User: A single tryptophan stands out in this mostly helical site on an S-layer homology domain-containing protein from Flavonifractor. The binder is a 65-residue minibinder.

Target sequence: APDDTVTREQLATILYRYAEYKEYDVSAKGDLTTFADGSTVSTWAADGMTWAVGAQLITGKDGGKLDPTGTATRAEVATILMRFCENVAK

Starting binder: GEEEEEDEAIRELPRVLSSPGRIERFFKELFRVALRGTEMPEAEAERLARALRRLHDAVLERERS

How do they fit together?

Advisor: The binder's first helix lies against the target's Ala75, Leu81, Met82 and Cys85, and its second against Tyr18 and Tyr21. A loop reaches that tryptophan, Trp44, and the third helix runs past the target's Gln10 toward Asp4. All structures and binding effects here are computed, and none is measured. Each trial makes one substitution in the parent, the best binder so far, and is compared with it.

User: Is Glu6 to Lys, in the binder's first helix, predicted to strengthen or weaken binding?

Advisor: It is predicted to weaken it. Glu6 rests against the target's Ala75, while the lysine variant has no reliable modelled placement. Reversing the charge near the target's Arg74 may be unfavorable, though that is an inference.

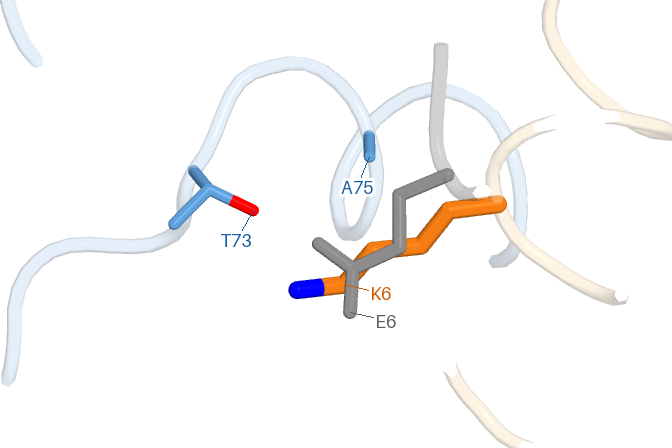
Glu6 to Lys is overlaid on the parent's pose near Thr73 and Ala75, with the old side chain gray, the new one orange and target residues blue. Throughout, dashed lines are the polar contacts of just the one model drawn; the discussion ignores those that don't recur across predictions.

User: Is Arg54 to Val, in the third helix, tolerated without loss of affinity?

Advisor: No, predicted affinity drops sharply. Arg54 lies against the target's Asp4 and forms a salt bridge with it. Valine is short and uncharged, so it cannot make that pairing, which may be why the complex becomes uncertain.

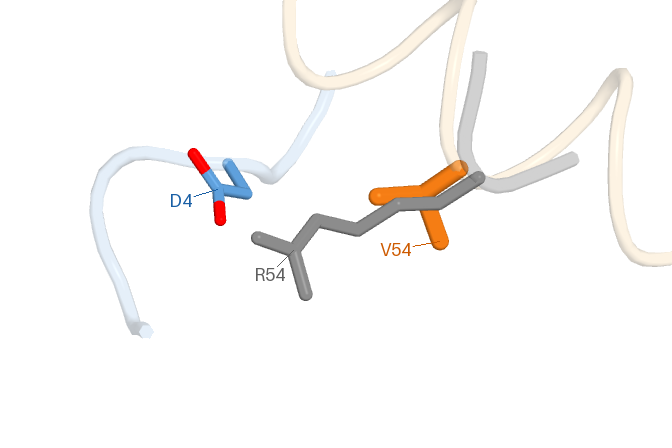
Arg54 to Val is shown beside the target's Asp4.

User: Categorise Ala51 to Tyr, a turn earlier: affinity-enhancing, affinity-reducing or affinity-neutral.

Advisor: Affinity-enhancing, by prediction. Alanine touches only the target's Thr5 and Val6. Tyrosine keeps both and adds Asp4, Arg74 and Val77, although the binder's Leu48 loses contact with Val6. The ring seems to fill spare room between a target loop and helix. This variant becomes the parent.

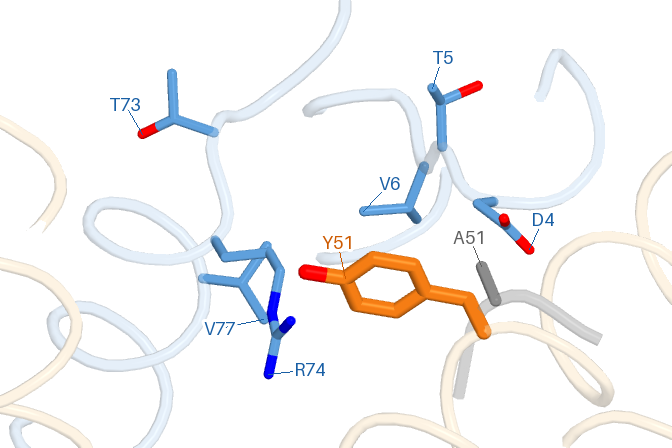
Ala51 to Tyr is shown among the target's Asp4, Thr5, Val6, Arg74 and Val77.

User: If we change Leu13 to Ala in the first helix, do we lose affinity?

Advisor: Yes, computed affinity falls steeply. Leu13 sits against the target's Leu81 in a hydrophobic patch, and the alanine variant finds no dependable pose. A methyl group probably leaves too much of that space empty.

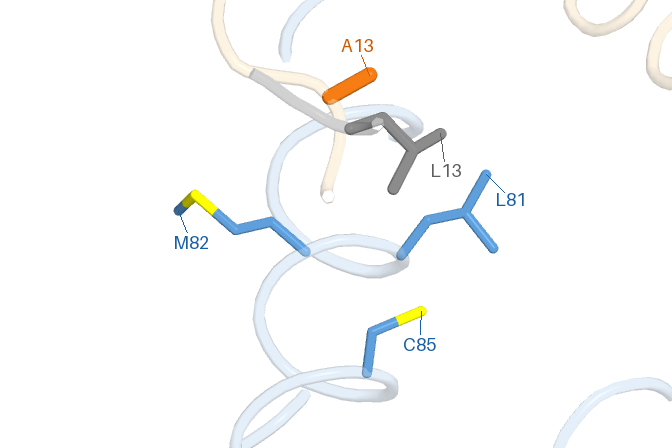
Leu13 to Ala is shown near the target's Leu81, Met82 and Cys85.

User: Should Glu6 to Gln strengthen or weaken binding?

Advisor: It is predicted to weaken it greatly. In the current parent, Glu6 forms a salt bridge with the target's Arg74. Glutamine has a similar shape without the charge, and the variant cannot be placed with confidence. Losing the bridge could contribute, but this trial does not establish the cause.

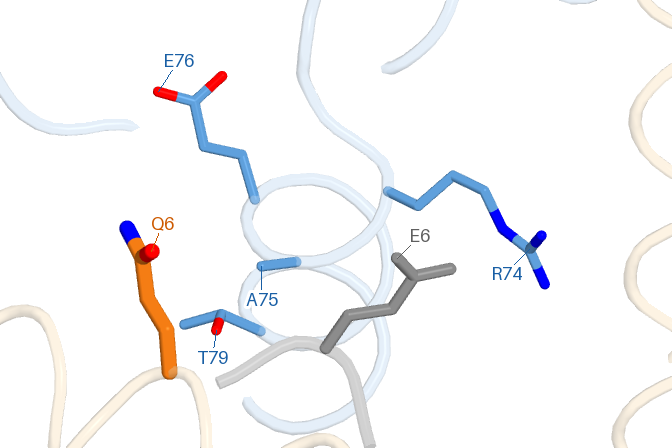
Glu6 to Gln is overlaid on the parent's pose near the target's Arg74, Ala75, Glu76 and Thr79.

User: Is Glu6 to Asn tolerated?

Advisor: Yes, with predicted affinity about unchanged. Asparagine gives up Arg74, but touches the target's Ala75 and Glu76 and hydrogen-bonds to Thr79. The binder's Ala9 also gains contact with Thr79 and Met82. These contacts may compensate, so a negative charge here is apparently not essential. With no clear gain, the parent keeps Glu6.

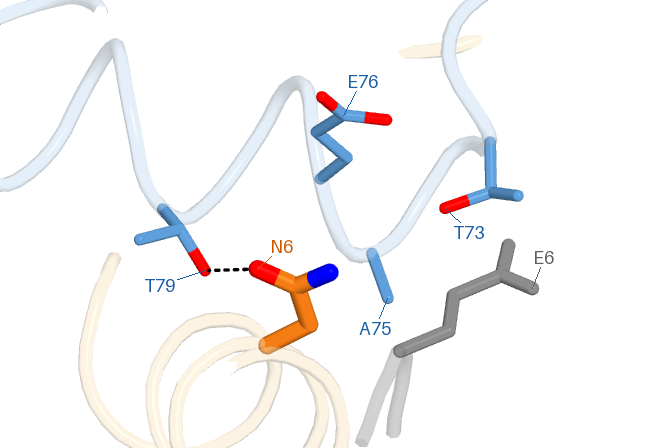
Glu6 to Asn is shown near the target's Ala75, Glu76 and Thr79, with the parent overlaid on the new pose.

User: How would you categorise Val33 to Phe, in the second helix?

Advisor: As strongly affinity-reducing in the prediction. Val33 nestles among the target's Ile14, Arg17, Tyr18 and Tyr21. With phenylalanine, no trustworthy pose emerges, suggesting that a rigid ring is too bulky for this hollow.

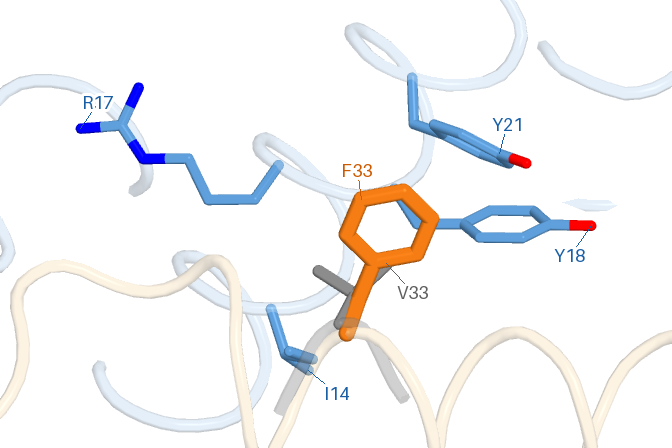
Val33 to Phe is shown among the target's Ile14, Arg17, Tyr18 and Tyr21.

User: If we change Glu44 to Thr in the third helix, do we lose affinity?

Advisor: Yes, the predicted loss is large. The binder's Glu44 hydrogen-bonds to the target's Gln10, with one bond involving backbone, and lies against the target's Trp44. The threonine variant's placement is uncertain. Its short, branched side chain probably cannot reach both partners.

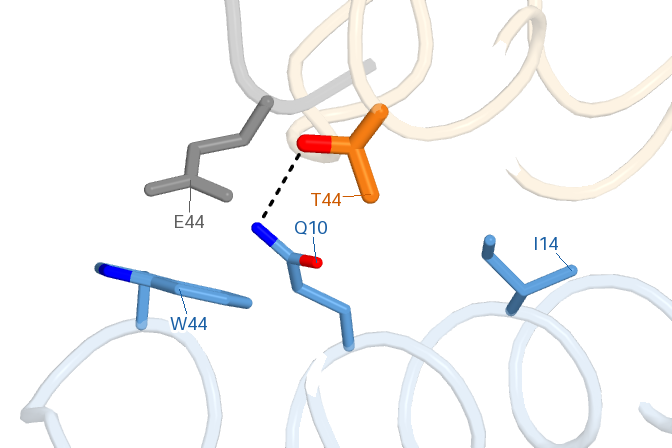
Glu44 to Thr is shown near the target's Gln10, Ile14 and Trp44.

User: Does Leu13 to Tyr strengthen or weaken predicted binding?

Advisor: It weakens it considerably, by prediction. Leucine's contact with the target's Leu81 gives way to an uncertain complex. Since alanine also fares badly, this position seems to need a medium-sized hydrophobic side chain, and tyrosine may be too large or too polar.

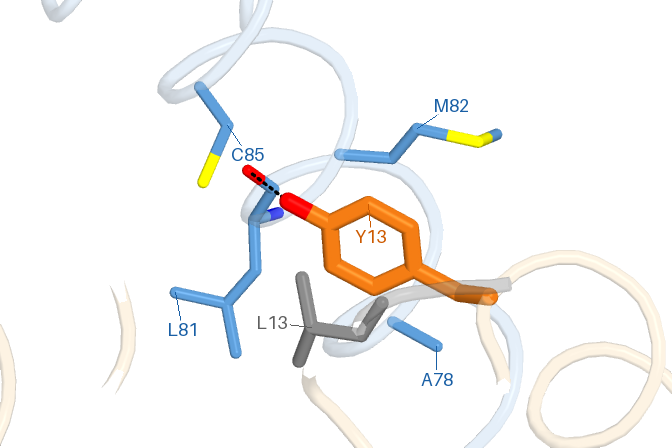
Leu13 to Tyr is shown near the target's Ala78, Leu81, Met82 and Cys85.

User: Is Phe26 to Trp, in the second helix, tolerated without loss of affinity?

Advisor: No, much of the modelled affinity is lost. Phe26 meets the target's Tyr18 and Phe84 in an aromatic cluster. Tryptophan is also aromatic, yet yields no convincing pose, perhaps because its double ring crowds those neighbors.

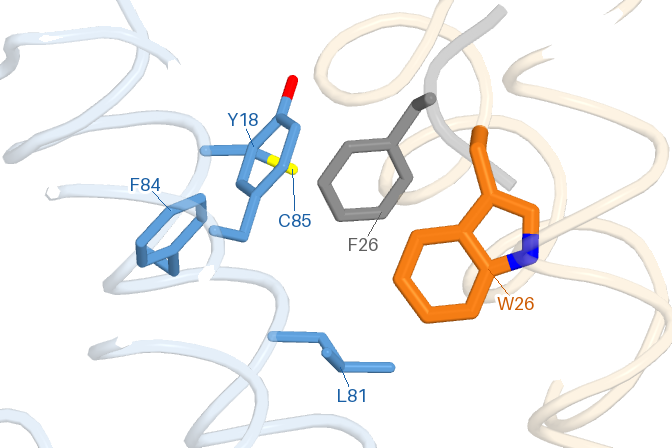
Phe26 to Trp is shown among the target's Tyr18, Leu81, Phe84 and Cys85.

User: Categorise Glu29 to Trp, a turn further along.

Advisor: Affinity-reducing, by a wide computed margin. Glu29 hydrogen-bonds to the target's Tyr18, lies against Tyr21 and Lys22, and forms a salt bridge with that lysine. Tryptophan cannot reproduce the carboxylate's interactions, a likely reason the variant has no settled pose.

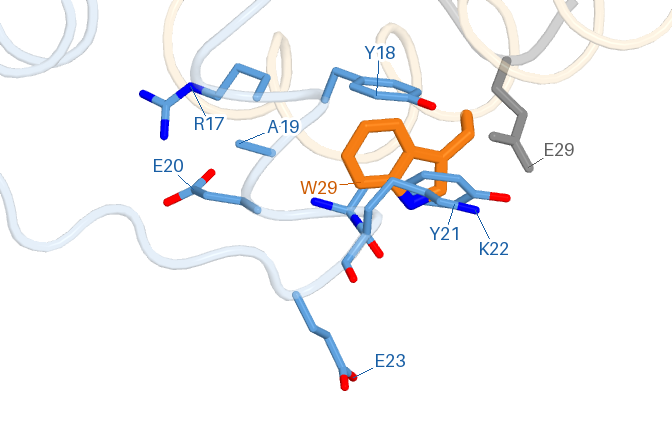
Glu29 to Trp is overlaid on the parent's pose near the target's Tyr18, Tyr21 and Lys22.

User: If we change Glu44 to Gly, do we lose affinity?

Advisor: Yes, predicted affinity falls a long way, and the binder's position becomes unclear. Glycine has no side chain to offer the target's Gln10 or Trp44, and it may loosen the helix. As with threonine, the missing reach of glutamate is a plausible cause.

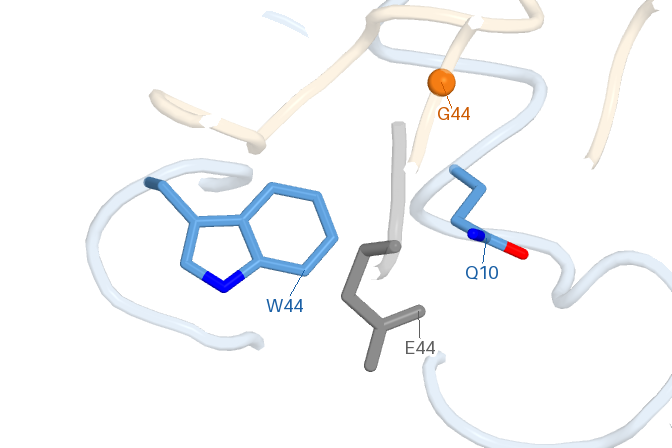
Glu44 to Gly is overlaid on the parent's pose beside the target's Gln10 and Trp44.

User: Is Glu29 to Asn expected to strengthen or weaken binding?

Advisor: It is expected to weaken it markedly, again with no reliable pose. Asparagine can form hydrogen bonds, but it is shorter and neutral. Together with the tryptophan result, this suggests that bridging the target's Tyr18 and Lys22 takes glutamate's length, its charge or both.

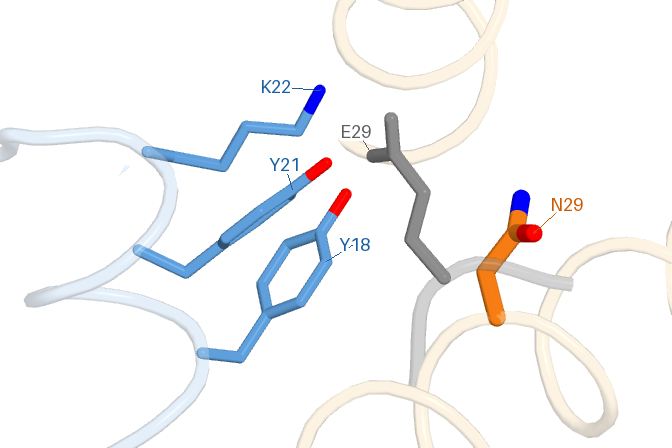
Glu29 to Asn is shown near the target's Tyr18, Tyr21 and Lys22.

User: Is Val33 to Leu tolerated?

Advisor: Yes, and predicted affinity even improves. Leucine keeps the target's Tyr18 and Tyr21 but drops Ile14 and Arg17, and the binder's Glu29 no longer packs against Lys22. The contacts alone don't explain the gain. Leucine favors helices more than valine does and is more adaptable than phenylalanine, which may help. This variant becomes the parent.

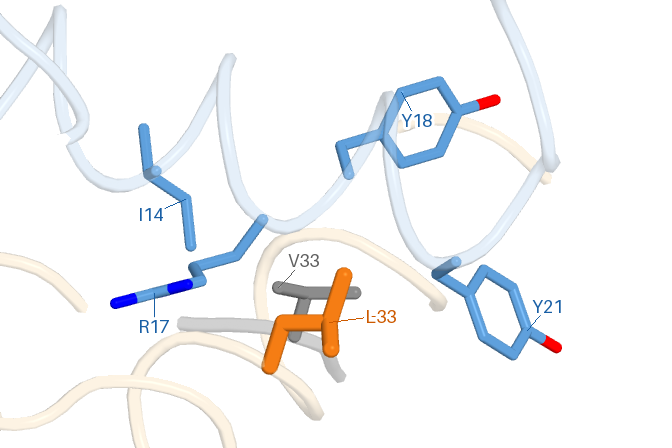
Val33 to Leu is shown among the target's Ile14, Arg17, Tyr18 and Tyr21.

User: With Leu33 in place, how would you categorise Glu44 to Gly?

Advisor: It is still predicted to be strongly affinity-reducing. Glu44 has the same contacts with the target's Gln10 and Trp44 in this parent, and removing its side chain again leaves the complex poorly defined. Leu33 does not make up for the loss.

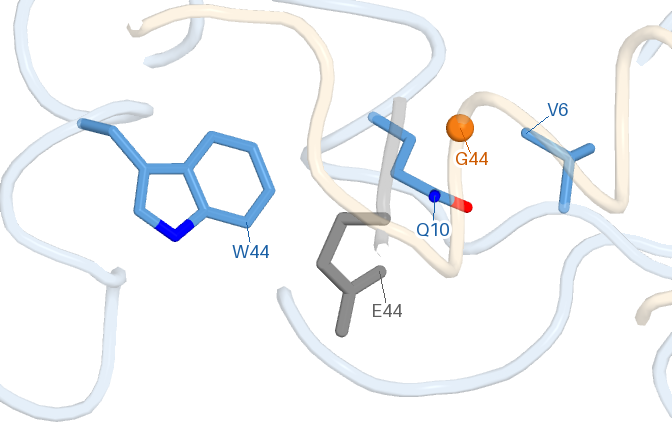
Glu44 to Gly is overlaid on the parent's pose near the target's Val6, Gln10 and Trp44.

User: If we change Pro14 to Ala in the first helix, do we lose affinity?

Advisor: No, the predicted gain is large. Neither residue makes lasting contact with the target, but other binder residues gain partners: Leu13 meets the target's Met82, Val16 meets Glu86, and Phe26 meets Cys85. Proline lacks the backbone NH that a helix uses for hydrogen bonding, so alanine may let this helix seat better. Ala14 joins the parent.

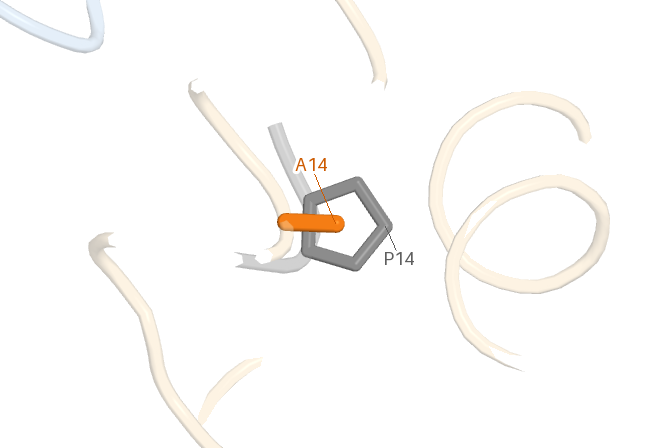
Pro14 to Ala is shown with no target residue close enough to draw.

User: Does Phe27 to Trp, in the second helix, strengthen or weaken binding?

Advisor: It is predicted to weaken it substantially. Phe27 presses against the target's Leu81, which tryptophan only grazes. The binder's Leu13 also loses Ala78 and Met82, and its Phe26 loses Leu81. The larger ring seems to disturb the neighboring hydrophobic packing.

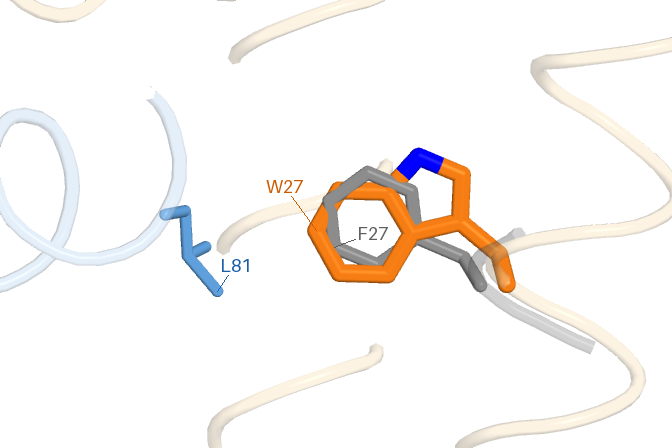
Phe27 to Trp is shown beside the target's Leu81.

User: Is Glu12 to Leu, in the first helix, tolerated without loss of affinity?

Advisor: No, computed affinity declines. Both side chains rest against the target's Met82, so the contacts don't explain the difference. A hydrophobic neighbor is evidently no guarantee that leucine will do better. The parent keeps Glu12.

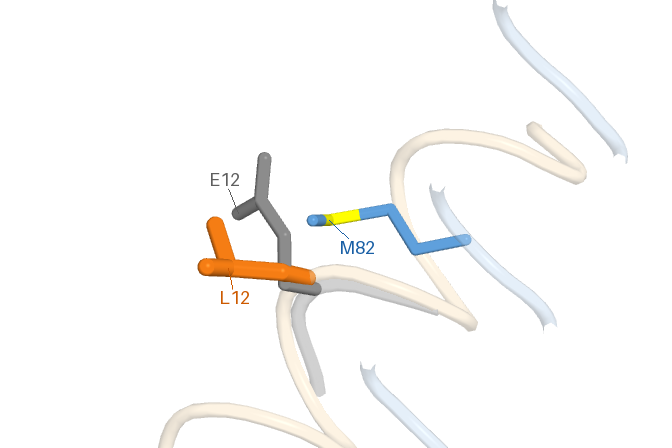
Glu12 to Leu is shown beside the target's Met82.

User: Categorise Pro20 to Arg, in the second helix.

Advisor: Affinity-neutral, by prediction. Neither residue keeps a contact with the target. Pro20 sits near the start of its helix, where proline is usually comfortable, which may explain the contrast with Pro14. The parent is unchanged.

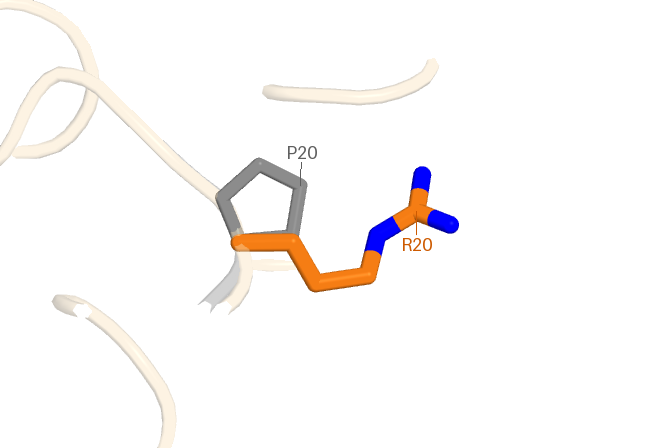
Pro20 to Arg is shown with no target residue close enough to draw.

User: Which design comes out best overall?

Advisor: The one combining Ala51 to Tyr, Val33 to Leu and Pro14 to Ala. It is predicted to bind far better than the starting binder, and its interface is modelled with confidence.

Final binder: GEEEEEDEAIRELARVLSSPGRIERFFKELFRLALRGTEMPEAEAERLARYLRRLHDAVLERERS

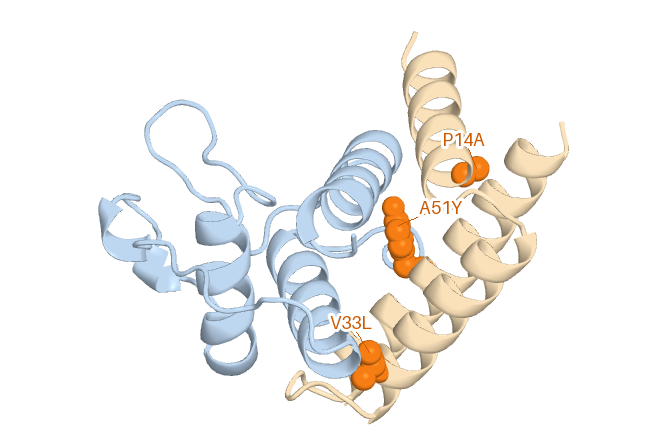
The final complex shows the target in pale blue, the binder in pale orange and the side chains that differ from the start as orange spheres.

User: What does this target want from a binder?

Advisor: The predictions favor closely fitted hydrophobic side chains in the center. The binder's Leu13, Phe26 and Phe27 gather around the target's Leu81, while Leu33 lies against Tyr18 and Tyr21. Tyr51 covers the space between the target's Val6 and Val77, and helix-friendly Ala14 appears to support the packing indirectly.

Around that core, they favor long polar side chains with specific partners: the binder's Glu29 with the target's Tyr18 and Lys22, Glu44 with Gln10 and Trp44, and Arg54 with Asp4. Binder position 6 accepts glutamate or asparagine, which find different partners.

They argue against aromatic rings at binder positions 13 and 33, tryptophan at 26, 27 or 29, and shortening Leu13, Glu29, Glu44 or Arg54. They also disfavor lysine or glutamine at 6, leucine at 12 and proline at 14. Added bulk is favored only where the target appears to have room for it.